Client: A tryptophan on a helix stands out at this site on PhzB2, a phenazine biosynthesis protein from Pseudomonas aeruginosa.

The target sequence is: MLDNAIPQGFEDAVELRRKNRETVVKYMNTKGQDRLRRHELFVEDGCGGLWTTDTGSPIVIRGKDKLAEHAVWSLKCFPDWEWYNIKVFETDDPNHFWVECDGHGKILFPGYPEGYYENHFLHSFELDDGKIKRNREFMNVFQQLRALSIPVPQIKREGIPT

My starting 88-residue minibinder is: MSIEEVKEEVLEAIDEYIPLDEEFKELLREAFDEMTKEELENFLDAIENNYDKDERSVRFIIFQYFMFYAPDLMDLAFEIFDKYKKKR

In silico complex, binder last:
């Protein structure tokens, strides 16, 4: 038996990773009205946003209060949104996780017909002692446009698997 | 351009797609105070250099920026869009 052979830093990292993973799982399993409190999983100056956009520049929500306000509108625009097929991936950094998932639900924007939106996602999470510092969402922007009946360019796919 | 000049350019660009009265412009200016110059320049670029120039595409982009940078103004934004939609 290895007596005190595990360095303190190793044990701290294992416990830190476990704590951070719990927060990531809680984030991904938040649905319905509980989305109004999801900002509580962030540090005070934490941020989140969409890293894949039609312009190539990310759109970032800065601050816990802004995240709370955004959640009100996210619930109105995506009232029955659900993540599914959730897979959480640990990295060598106990403060950094990736998640693969799918999502689906209604999409409601003023001036557009009601749509059905579904997509495939990657989420990055950077954490600090069990709270999210930064969440980055990566997805196919064309899926939102299609769901709202906004024209998208046709991409020719001859010879490429679909 | 200074950051203050970029803010005004963004307001002018939005106004071409979403009718803004002076009260709403003032609220947007306050929201812009929490954005970086780069974020405002990206917003302006997204409106002015949209490859499609389609009103639906540009308005969706503006709405996305409102959701992310000015979420406390979204009730008013929805009211404005709802009135605009009904005029058709």

Consultant: Every structure and binding verdict here is computed rather than measured. Swaps are always in the binder, and each mutant is compared with the parent sequence, the best design so far.

Client: Does R59M/F68H raise, lower or preserve binding?

Consultant: It lowers predicted binding. In binder helix 4, R59 only grazes the target, while F68 rests on target strand residues G49, L50, I59 and I61. Histidine may suit that greasy patch less, but the mutant has no reliable pose to confirm it.

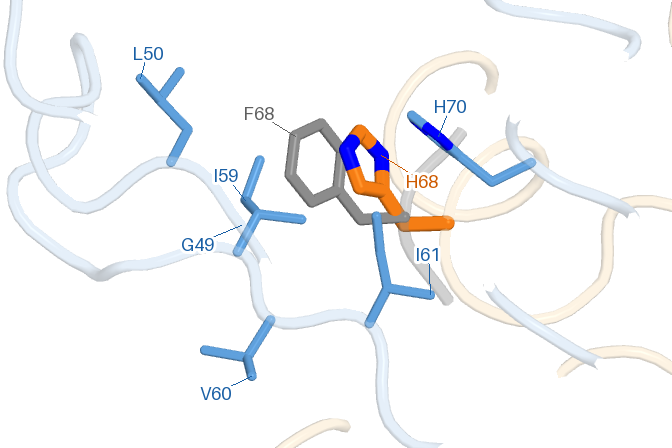
F68H, old side chain gray and new orange, with target residues including L50, I59 and I61 in blue. Each close-up shows one of several predicted models, with close polar atoms joined by dashes; the text goes by what most predictions agree on, which may be fewer bonds.

Client: Does S57F/D75M reduce binding?

Consultant: Yes, it is predicted to. Binder S57 brushes target I150, and D75, in helix 5, meets target W73 and forms a salt bridge with K76. Methionine cannot pair charges, but the mutant's placement is uncertain and neither swap can be singled out.

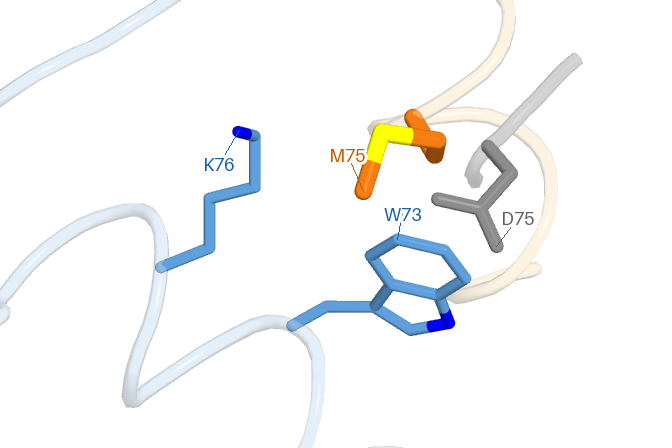
D75M beside target W73 and K76.

Client: Is E55A/F63V worth pursuing?

Consultant: Not for binding, which is predicted to be about unchanged. In binder helix 4, position 55 makes no lasting contact either way. Valine at 63 still meets target F109 and P110, suggesting a smaller hydrophobic group can serve.

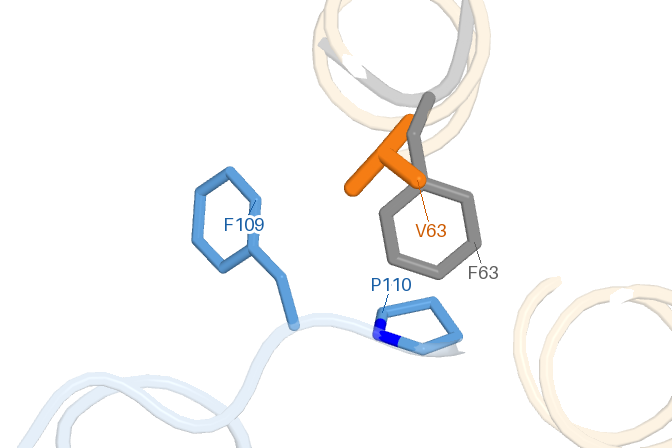
F63V with target F109 and P110.

Client: What's the verdict on F63T/M74F?

Consultant: Unfavorable: much weaker predicted binding. Binder F63 normally lies against target F109 and P110, and M74, in helix 5, against target W73. Polarity at 63 or bulk at 74 might disturb them, but no dependable pose emerges.

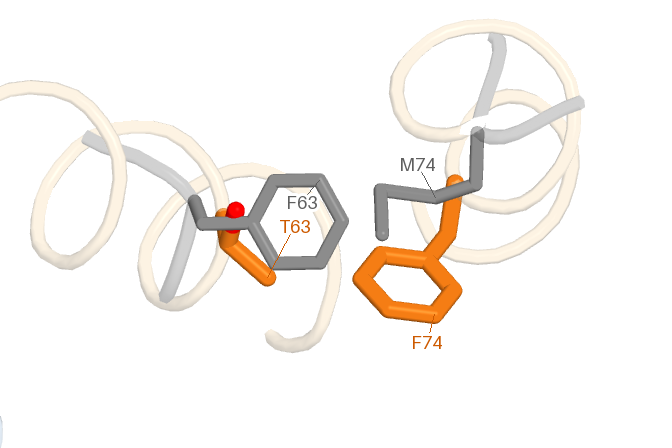
F63T/M74F, with the old binder overlaid on the new pose and no target residue near enough to draw.

Client: Which way does S57I/Y69W move binding?

Consultant: Predicted binding is roughly preserved. In binder helix 4, isoleucine settles against target I150, while tryptophan keeps tyrosine's contact with target I59 and hydrogen bond to the V60 backbone. Gains and losses elsewhere may cancel, and the parent sequence stays.

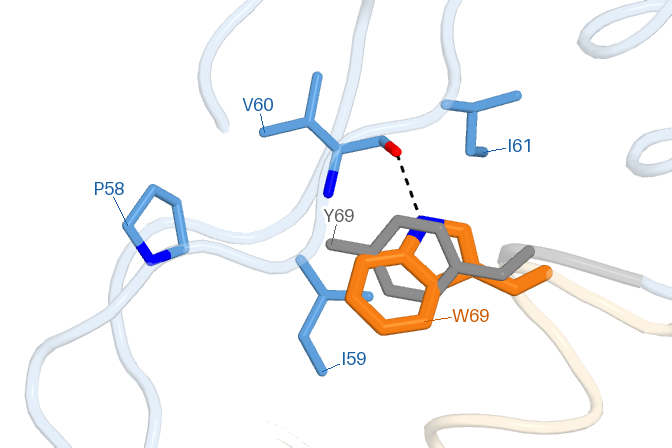
Y69W beside target P58, I59, V60 and I61.

Client: Does F60Y/M67F weaken binding?

Consultant: No, predicted binding increases greatly. In binder helix 4, Y60 keeps the old ring's pocket of target F109, Q144, L145, L148 and I150, adding contact with target D54 and a hydrogen bond to Q144. Position 67 trades target C77 and F109 for H70, W73, S74 and F78.

A hydroxyl plausibly suits the pocket's polar edge, and a ring suits aromatic neighbours, though neither swap is isolated. Both enter the parent sequence.

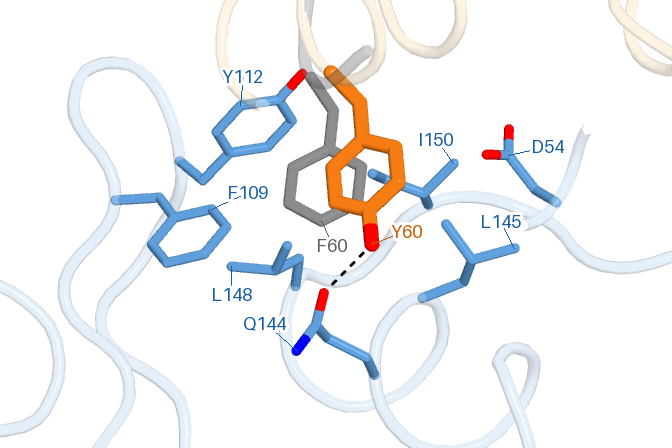
F60Y among target D54, F109, Y112, Q144, L145, L148 and I150.

Client: Is F68H/Y69L worth taking further?

Consultant: Not for binding; the prediction hardly moves. Binder H68 keeps target I59 and I61 but loses G49 and L50. Binder L69 keeps target I59 but loses the hydrogen bonds to V60 and K66. A restored hydrogen bond from binder Q64 to target Q144 may compensate.

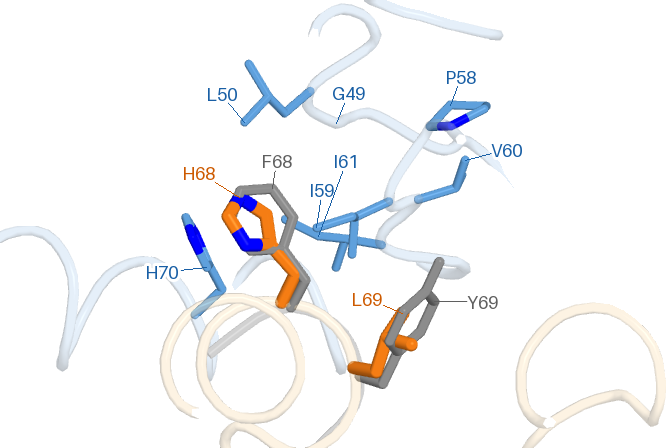
F68H/Y69L with target residues including G49, L50, I59, V60 and I61.

Client: What's the binding verdict on R59M/Q64L/F68H?

Consultant: Unfavorable: far weaker in the prediction. Binder M59 remains peripheral and L64 touches target I59 as glutamine does, but H68 again gives up target G49 and L50. The salt bridge from binder E39 to target R62 also goes. These losses may add up, without identifying one culprit.

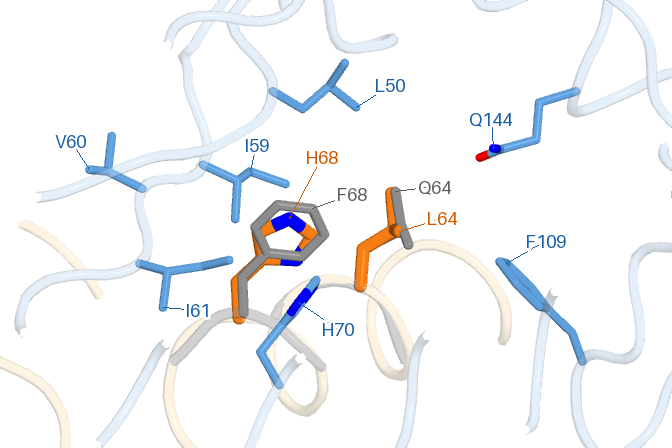
F68H and Q64L with target residues including L50, I59, I61 and Q144.

Client: Does E34F/M35Q raise, lower or preserve binding?

Consultant: It lowers modelled binding sharply. Binder E34, in helix 2, pairs with target K66, and loop residue M35 skims target R62. Neither replacement holds a contact. The lost charge pair may contribute, but contacts also shift elsewhere, so the cause is unclear.

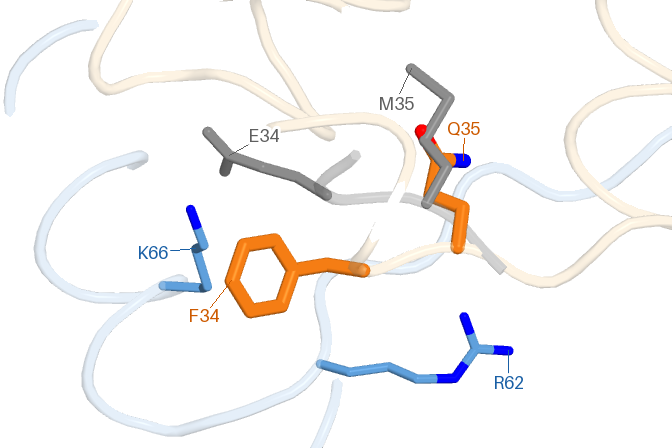
E34F/M35Q with target R62 and K66.

Client: Does R59L/F78D reduce binding?

Consultant: Yes, the predicted drop is large. Binder R59 is marginal, whereas binder F78, in helix 5, covers target W73, C77 and P110. The mutant cannot be placed with confidence, so contacts don't reveal whether one swap or the combination is responsible.

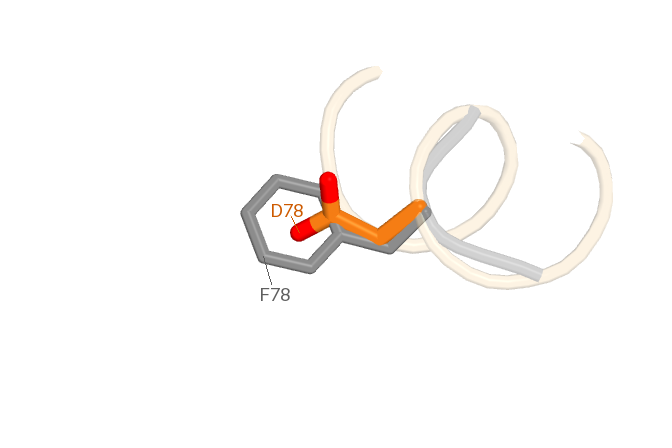
F78D, with the old binder superimposed on the new pose and no target residue close enough to show.

Client: Is R56W/D75I worth pursuing?

Consultant: No, it is expected to bind far worse. Binder R56, in helix 4, touches target P151 and makes a backbone hydrogen bond to Y112, while binder D75 leans on target W73. These positions may prefer polar side chains, but without a trustworthy pose that is tentative.

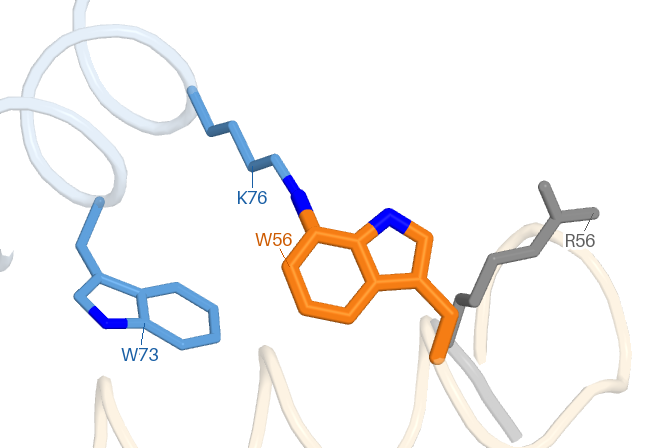
R56W, with the old binder overlaid on the new pose and target W73 and K76 drawn.

Client: What's the verdict on D52G/F78D?

Consultant: Favorable: stronger predicted binding, so both swaps join the parent sequence. Binder loop position 52 gives up a faint contact with target P151, and D78 still meets target W73 and P110. Glycine may let the loop adjust, since binder Y51 and R56 gain contacts nearby. F78D also appears in the much poorer R59L/F78D, so its partner swap seems to matter.

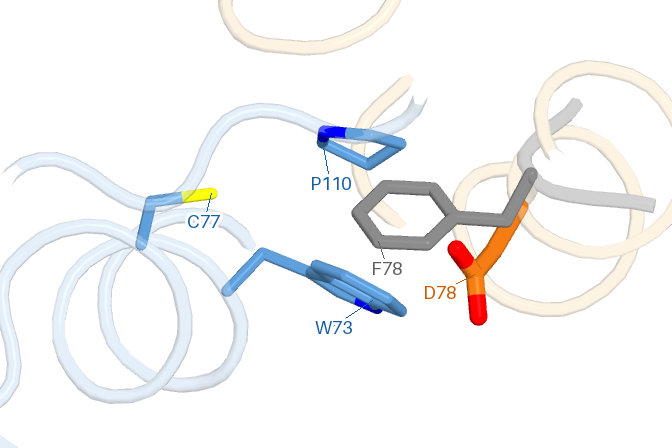
F78D beside target W73, C77 and P110.

Client: What does E34K/K85A do to binding?

Consultant: It leaves computed binding about level. Binder K34 loses glutamate's links to target K66 and R62, while A85, in helix 5, sits more firmly against target G111 than lysine does. The salt bridge from 34 therefore looks dispensable here.

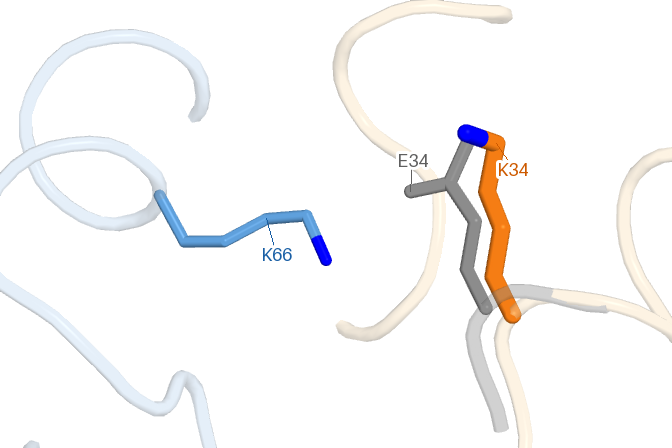
E34K with target K66.

Client: Does D54N/R59M/K86E reduce binding?

Consultant: No, predicted binding rises slightly, and all three swaps are kept. Binder loop positions 54 and 86 have no lasting contact before or after. M59 loses arginine's hydrogen bond to the target G111 backbone and only grazes Y112. The benefit may be indirect: binder R56 gains a hydrogen bond to the target L148 backbone, and binder D72 a salt bridge with target K66.

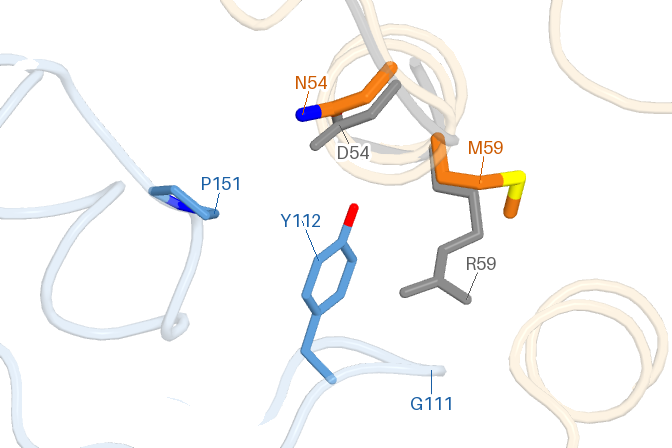
R59M and D54N with target G111, Y112 and P151.

Client: Which design comes out best?

Consultant: The one carrying D52G/D54N/R59M/F60Y/M67F/F78D/K86E, with a confidently modelled interface and far better predicted binding than the start: MSIEEVKEEVLEAIDEYIPLDEEFKELLREAFDEMTKEELENFLDAIENNYGKNERSVMYIIFQYFFFYAPDLMDLADEIFDKYKEKR

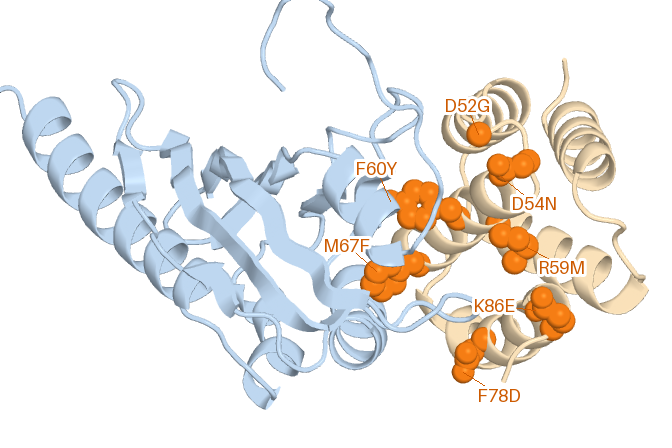
The whole final complex, target pale blue and binder pale orange, with side chains that differ from the start as orange spheres.

Client: So what does this target want from a binder?

Consultant: The predictions favor an aromatic face on binder helix 4, above all Y60 together with F67. Tyrosine fills the hydrophobic pocket while hydrogen bonding to target Q144, and phenylalanine nestles by target H70 and W73. Binder F68 and Y69 cover the strand around target I59, with some tolerance for substitution, and position 63 accepts phenylalanine or valine against target F109 and P110.

Around that core, binder M74 meets target W73, and acidic binder residues 34, 39, 72 and 75 pair with target R62, K66 and K76, though not every pair seems necessary. Aspartate at binder 78 is favored alongside glycine at 52.

The predictions argue against F63T/M74F, E34F/M35Q, R59L/F78D, R59M combined with F68H, and both mutants that make position 75 hydrophobic. Those warnings apply to the combinations, since no swap appears alone.